Editing a nanobody against a bacterial cytoplasmic protein

The target, a bacterial cytoplasmic protein or possibly one domain of it: MLSGYSFAQDAVKVDPKHYKVEFENDQVRVLRITYASGEQGVMHSHPEGVVIFLSDAIGKLTHPDGKTDTLDVKKGFVTWAPATTHQGENIGAKPFEVIQVEMKDK

The starting nanobody binder, numbered sequentially along its chain: QVQLVESGGGLVQAGGSLRLSCAVSGRTFSRTAMGWFRQAPGKEREFVAGISADDLGTYVADSAKGRFTISRDNAKNSVYLQMDSLKPEDTALYYCAADRNEYFWGSPPEEYYAYWGQGTQVTVSS

Computed backbone of the complex, before any changes:
């Protein structure tokens, strides 16, 4: 049973080009996320937290089962995000920038 | 109490268009993220499109990309799904859903949606 268990891949470890630590304490880890136009990231996981878009973003999200969604958000979008595993891609014409506040277990 | 009422379904020829509406009552609509799901006979319910409470973000499933557009009108407490270039495989019962006071993200699990409508049938003939 455990051999079929797939562990979440930490974004900063597997995709350090796009996911960088802004700061970290016992309660949260805050990532600054940047994608240039046309860049594709690496499949990774996040714990639940808050996502804040510092720019407009047109992205493609690919899920572990291969299905994709198209994200189209405006600068200033803020949302709670559940724990998730996905691969991101900037399919827009401009770079985008995001802050993600990952919640830690206490 | 939250109530969601879908309308606008019906029978349409392949290549045609329909606009689904979902009227929301019983809570502050402007603070509620909304989604559309569908279920074809013998299949699991699947995400179609979602829109943030503040209308700053949308998500669209790959199967609907380029054909379906989600929008909202906070003055009318309504969310819409414009469905263009319809195909027989779009035949399904279409549900409107509202979140649990949390934003959903991409194709979130159904458990993040606390409130569901009864559905409106869309049938696309060849």
């Amino acid at each position: 049973m455990l051999s079929g268990y797939s562990f979440a891949q930490d974004a900063v470890k597997v995709d350090p080009k796009h996911y960088k630590v802004e700061f970290e304490n016992d309660q949260v880890r805050v990532l600054r996320i940047t994608y240039a136009s046309g860049e594709q990231g690496v499949m990774h996981s996040h714990p639940e937290g808050v996502v804040i878009f510092l720019s407009d973003a047109i992205g493609k999200l690919t899920h572990p089962d291969g299905k994709t969604d198209t994200l189209d958000v405006k600068k200033g979008f803020v949302t709670w995000a559940p724990a998730t595993t996905h691969q991101g891609e900037n399919i827009g014409a401009k770079p985008f920038e995001v802050i993600q506040v990952e919640m830690k277990d206490k | 109490q939250v109530q969601l009422v879908e309308s606008g379904g019906g029978l349409v020829q392949a290549g045609g268009s329909l606009r689904l509406s979902c009227a929301v009552s019983g809570r502050t609509f402007s603070r509620t993220a909304m989604g559309w799901f569908r279920q074809a006979p013998g299949k699991e319910r699947e995400f179609v499109a979602g829109i943030s409470a503040d209308d700053l973000g949308t998500y669209v499933a790959d199967s609907a990309k380029g054909r379906f557009t989600i929008s909202r009108d906070n003055a009318k407490n309504s969310v819409y799904l414009q469905m263009d270039s319809l195909k027989p495989e779009d035949t399904a019962l279409y549900y409107c859903a509202a979140d649990r006071n949390e934003y959903f993200w991409g194709s979130p699990p159904e458990e993040y949606y606390a409130y569901w409508g009864q559905g409106t049938q869309v049938t696309v003939s060849s």

All structures and effects on binding are computed estimates, and none has been tested experimentally.

In the binder's CDR3, Ser107 hydrogen-bonds to target Asp69 through backbone and side chain, while Pro108 has no consistent partner. S107Y with P108S: keep or toss, going by predicted binding?

Result: Keep; predicted binding improves, and this mutant becomes the working design. Tyr107 rests against target His63 and Thr84 and hydrogen-bonds to Thr84 and His86. Ser108 bonds to target His63 and Asp69, and binder Trp105 gains contact with target Thr79. The pair probably covers this polar patch more fully, though neither edit can be credited alone.

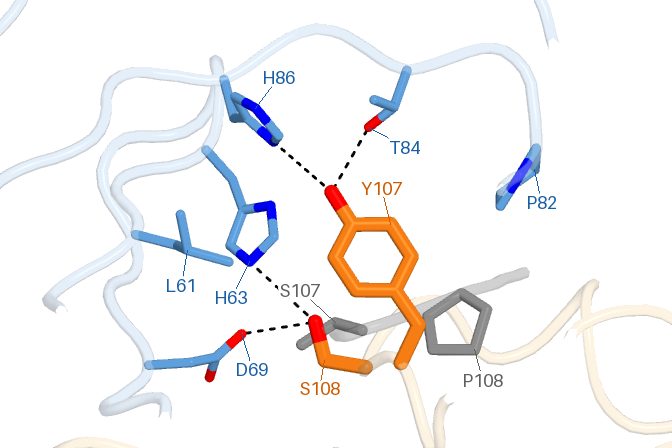
S107Y and P108S near target His63, Asp69, Thr84 and His86, with old side chains gray, new ones orange and target residues blue. These views use one predicted model apiece and draw its polar contacts as dashes; the text counts only contacts that most of the models share.

Binder Tyr103, in CDR3, lies against target Trp80 and makes a backbone hydrogen bond to Thr79. Could Y103F give the binder a tighter modeled hold?

Result: No, the modeled hold is looser, so Tyr103 stays. Phenylalanine preserves the backbone bond but loses the Trp80 contact. The contacts do not explain why removing a hydroxyl should have this effect.

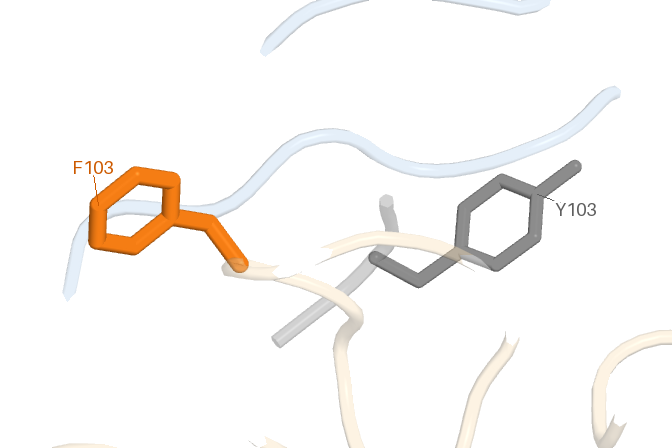
Y103F in close-up, with no target residue near enough to draw.

Binder Leu56, in CDR2, forms a backbone-to-backbone hydrogen bond with target Lys74 and touches Lys74 and Phe77. Is the L56M mutant expected to retain less affinity than the working design?

Result: No, it is expected to hold more, and L56M is carried forward. Met56 keeps those contacts and adds target Gly76. Its longer, flexible, nonpolar side chain probably settles further along the surface.

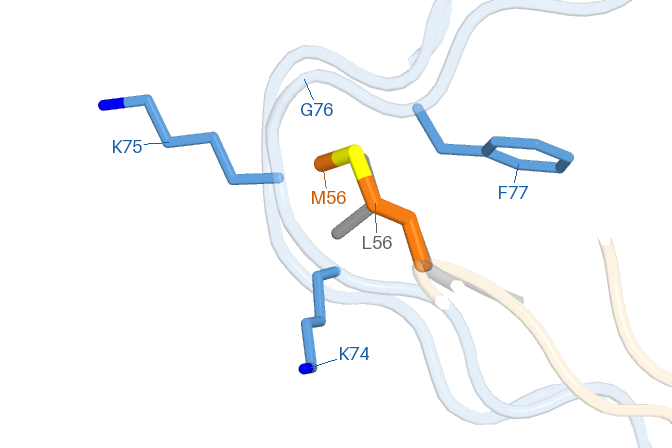
L56M beside target Lys74, Lys75, Gly76 and Phe77.

Next door, binder Asp55 only grazes target Lys74. Is D55Y predicted to strengthen, weaken or preserve binding?

Result: It weakens binding greatly, by this estimate, and is dropped. The mutant cannot be placed reliably on the target, so there are no new contacts to read. Aspartate may support the CDR2 turn or complement the nearby lysine's charge, and a bulky, neutral ring might do neither.

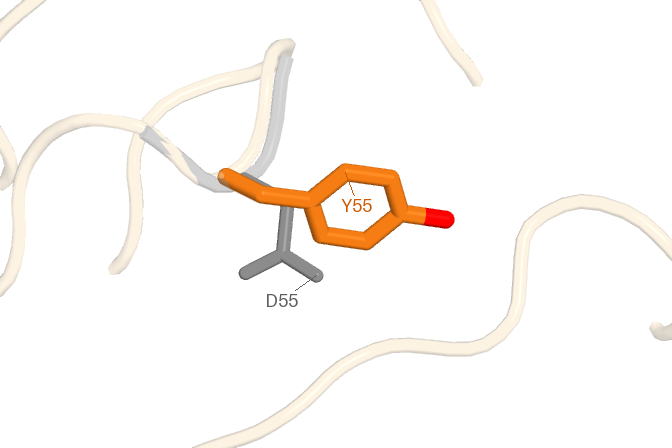
D55Y in close-up, with no target residue within drawing range.

In the current model, binder Tyr103 leans on target Trp80. Would the Y103G mutant be a stronger or a weaker predicted binder?

Result: Neither; it seems equivalent, and the working design is unchanged. Gly103 just brushes target Thr79 and Trp80, while binder Trp105 trades contact with target Pro82 for Leu71. The ring at position 103 appears dispensable in this setting.

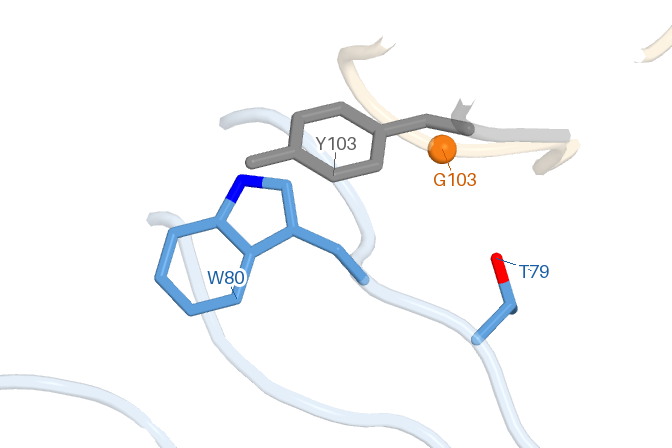
Y103G near target Thr79 and Trp80.

Binder Tyr103 still touches target Trp80, and an earlier edit returns, now with Met56 present. Would the binder be expected to bind better or worse after Y103F?

Result: Neither, it should be similar, and Tyr103 remains. This time Phe103 contacts both target Trp80 and Pro82. Given the glycine result too, the earlier setback is weak evidence that the hydroxyl itself matters.

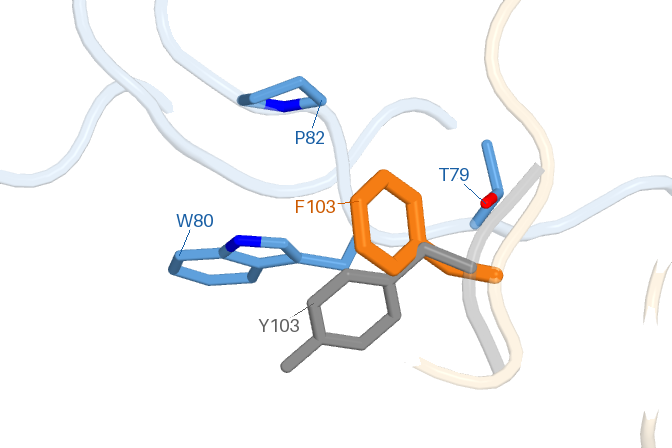
Y103F alongside target Thr79, Trp80 and Pro82.

Binder Tyr107 sits against target His63 in this model. Y107R: keep or toss, on computed binding?

Result: Toss; computed binding worsens sharply, and no dependable arrangement of the complex emerges. Arginine might seem a good partner for nearby target Asp69, but a flexible, charged chain probably cannot replace tyrosine's flat ring in this space.

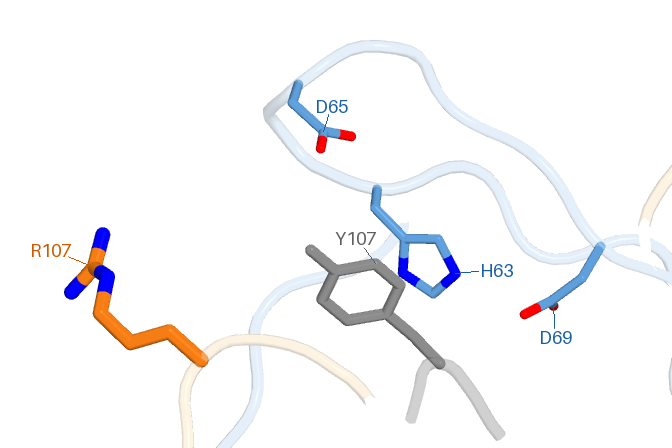
Y107R with target His63, Asp65 and Asp69.

Binder Asp54, in CDR2, rests on target Phe77. Could D54E tighten the predicted hold on the target?

Result: No, the predicted hold is looser, and Asp54 is retained. Glu54 makes no lasting target contact. Binder Asp55 gains a backbone hydrogen bond to target Lys74, but binder Tyr103 and Trp105 lose their contacts with target Trp80 and Pro82, respectively. Since the charge is unchanged, the extra length is the likely problem.

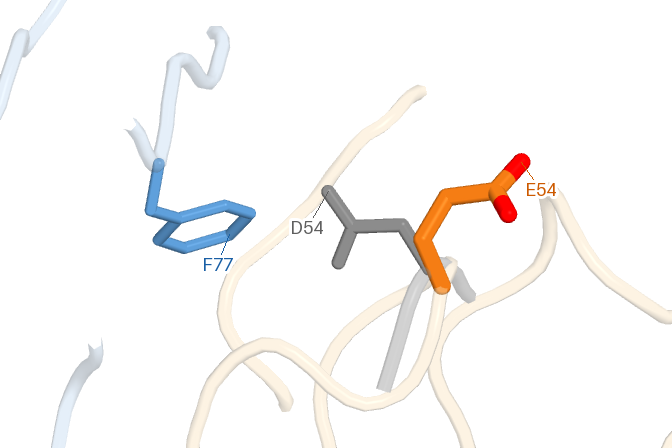
D54E next to target Phe77.

Binder Phe104, in CDR3, hydrogen-bonds to target Thr79 through its backbone. Does the F104S mutant retain less predicted affinity than the working design?

Result: No, it is predicted to hold more, and F104S joins the working design. Ser104 only skims target Thr79, Trp80 and Pro82, and binder Tyr103 loses its packing on Trp80. Binder Trp105, however, leaves target Val51, gains Phe77, and makes backbone hydrogen bonds to Thr79 and Trp80. Removing the bulky ring may let the loop lie closer along this target strand.

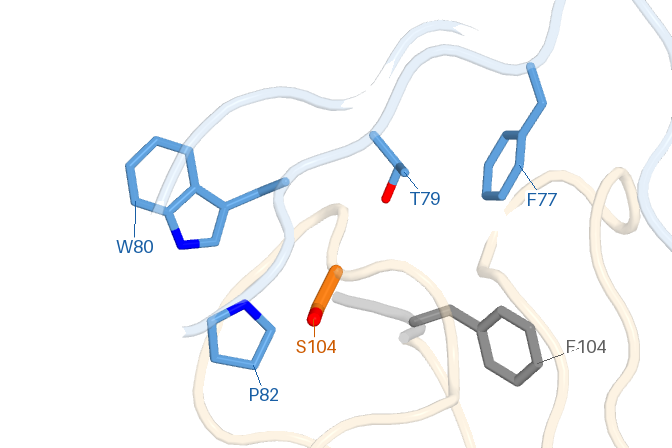
F104S near target Phe77, Thr79, Trp80 and Pro82.

Binder Asp54 contacts target Phe77, and Asn101 in CDR3 lightly touches target Trp80. What is the best estimate for D54I with N101L: is binding strengthened, weakened or preserved?

Result: Greatly weakened, by this estimate, and both edits are discarded. The model finds no convincing placement. Nonpolar side chains look suited to these aromatic neighbors, but the original polar residues may help shape their loops. Either edit could be responsible.

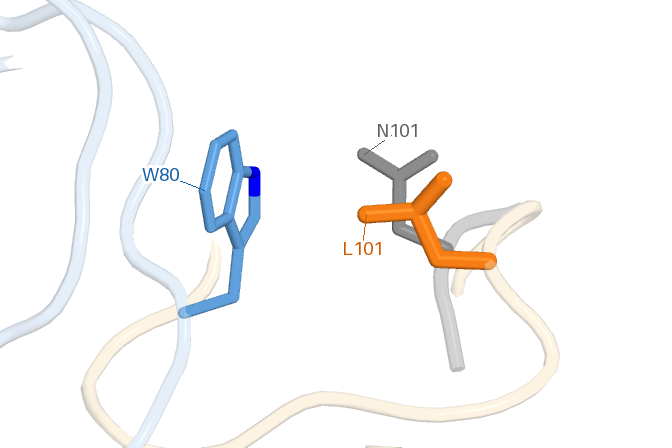
N101L, one of the two edits, near target Trp80.

Binder Thr58, in CDR2, pairs its backbone with that of target Asp72, and Ser108 now touches target Pro82. Would the mutant with T58N and S108V be a stronger or a weaker candidate in the predictions?

Result: Much weaker, it seems, and neither edit is kept. How it would sit on the target is uncertain. Asparagine favors an extended strand less than threonine does, and valine removes a hydroxyl from the CDR3 loop, but these possible causes cannot be separated.

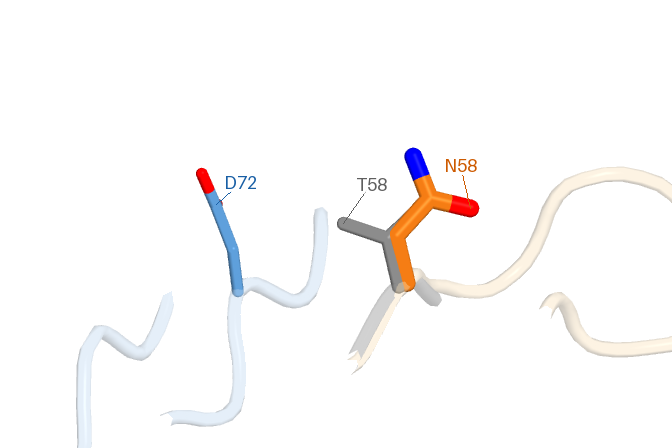
T58N, one of the two edits, beside target Asp72.

Binder Tyr103 now makes backbone hydrogen bonds to target Thr79 and Trp80. Would modeled binding be better or worse after Y103K?

Result: Far worse, apparently, so Tyr103 stays. Lys103 loses both bonds and merely grazes target Val78, Thr79 and Trp80. Binder Trp105 shifts toward target Val51 and Phe53, giving up Pro82 and its backbone bond with Trp80, and binder Tyr107 loses its bond to target His63. Glycine was tolerated in an earlier design, so the positive charge may disturb the loop more than the missing ring does.

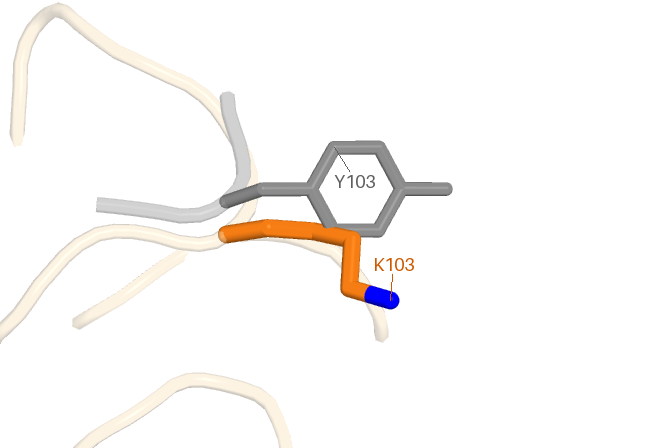
Y103K in close-up, with no target residue near enough to show.

Binder Gly57, in CDR2, lies in light contact with target Asp72, Val73 and Phe77. Binder Tyr107 now touches target Leu61, His63 and Asp69, hydrogen-bonding to the last two. G57E with Y107R: keep or toss, for expected binding?

Result: Toss; expected binding worsens greatly, with no trustworthy model of the complex. Y107R was already damaging alone and may be sufficient explanation. Glutamate could also crowd the strand or repel target Asp72, but its own effect is unknown.

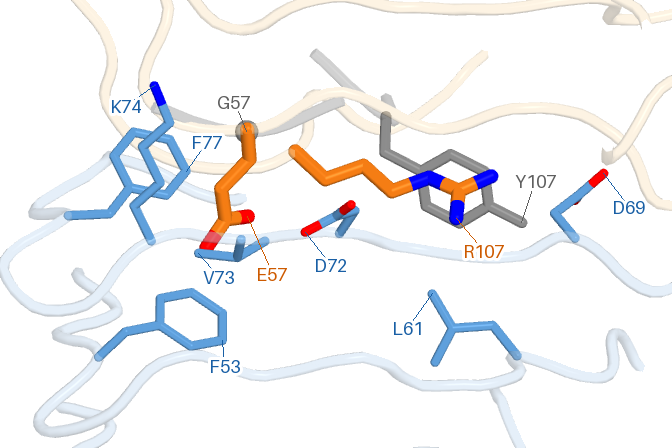
G57E and Y107R among target Leu61, Asp69, Asp72, Val73 and Phe77.

Binder Tyr103 is bonded through its backbone to target Thr79 and Trp80, while Tyr107 engages target Leu61, His63 and Asp69. Could Y103H with Y107D give a tighter computed hold?

Result: No, the computed hold is far looser, and both tyrosines remain. His103 touches target Trp80 but lacks the backbone bonds. Asp107 contacts target His63 and bonds to Thr84, losing Leu61 and Asp69. Binder Trp105 also loses target Phe77 and Thr79. Repulsion between Asp107 and target Asp69 is plausible, though neither edit is tested alone.

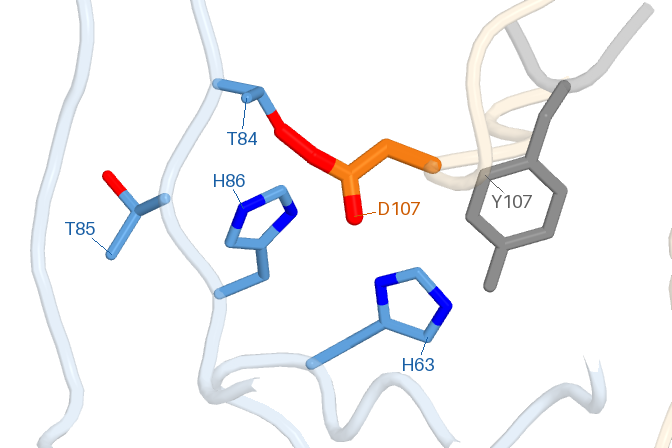
Y107D, one of the two edits, near target His63, Thr84, Thr85 and His86.

Binder Tyr59, in CDR2, covers target Leu71 and Val73. Is the Y59H mutant predicted to retain less affinity than the working design?

Result: Yes, it is predicted to retain much less, and the edit is set aside. No binding orientation is well supported. The smaller, more polar histidine ring is probably a poor cover for these two hydrophobic side chains.

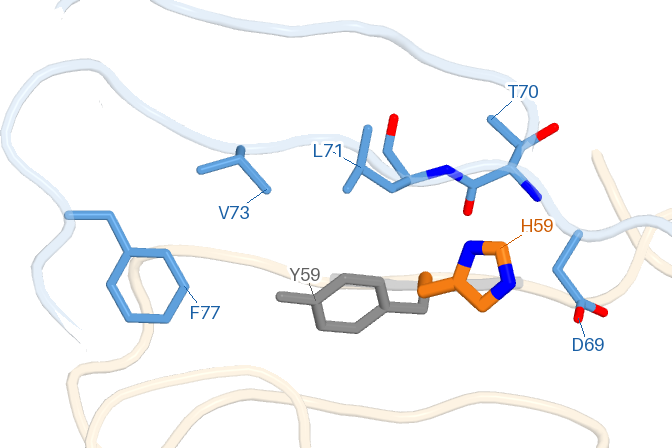
Y59H near target Thr70, Leu71, Val73 and Phe77.

Binder Met56 pairs its backbone with target Lys74 and lies against Lys74, Gly76 and Phe77. Binder Tyr107 still contacts target Leu61, His63 and Asp69. Should M56Q with Y107Q strengthen, weaken or preserve modeled binding?

Result: They weaken it greatly, by this estimate, and are not adopted. The model gives no reliable fit. Glutamine resembles methionine in length but is polar, and it lacks tyrosine's ring, so packing could suffer at either site or both.

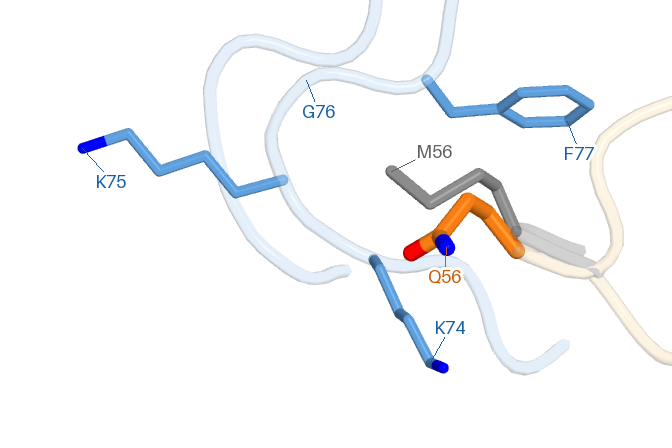
M56Q, one of the two edits, beside target Lys74, Lys75, Gly76 and Phe77.

The best design overall carries L56M, F104S, S107Y and P108S, and is predicted to bind far better than the start, with a confidently modeled interface: QVQLVESGGGLVQAGGSLRLSCAVSGRTFSRTAMGWFRQAPGKEREFVAGISADDMGTYVADSAKGRFTISRDNAKNSVYLQMDSLKPEDTALYYCAADRNEYSWGYSPEEYYAYWGQGTQVTVSS

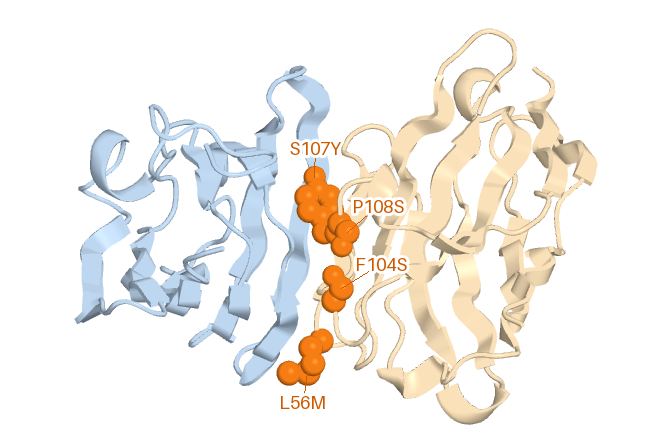
The whole final complex, with the target pale blue, the binder pale orange and side chains that differ from the start as orange spheres.

For this target, the predictions favor backbone pairing along two stretches. Binder Met56, Thr58, Val60 and Asp62 pair with target Lys74, Asp72, Thr70 and Thr68, respectively, while binder Tyr103 and Trp105 bond to target Thr79 and Trp80.

Around that pairing, they favor a flexible nonpolar side chain at binder position 56 against target Gly76 and Phe77, a large aromatic ring at 59 over Leu71 and Val73, and tyrosine at 107 to combine packing with hydrogen bonds at His63 and Asp69. A small serine at 104 appears to help Trp105 spread across target Phe77, Thr79, Ala81 and Pro82. Binder Ser108, Pro109 and Tyr112 also meet Pro82, although Ser108 is supported only as part of a pair. Aspartate is preferred at 54 and 55, while 103 tolerates glycine and, less consistently, phenylalanine in earlier designs.

The predictions argue against lengthening Asp54 to glutamate, and more strongly against tyrosine at 55, histidine at 59, lysine at 103 and arginine at 107. The other unfavorable edits appear only in pairs, so their individual effects remain open.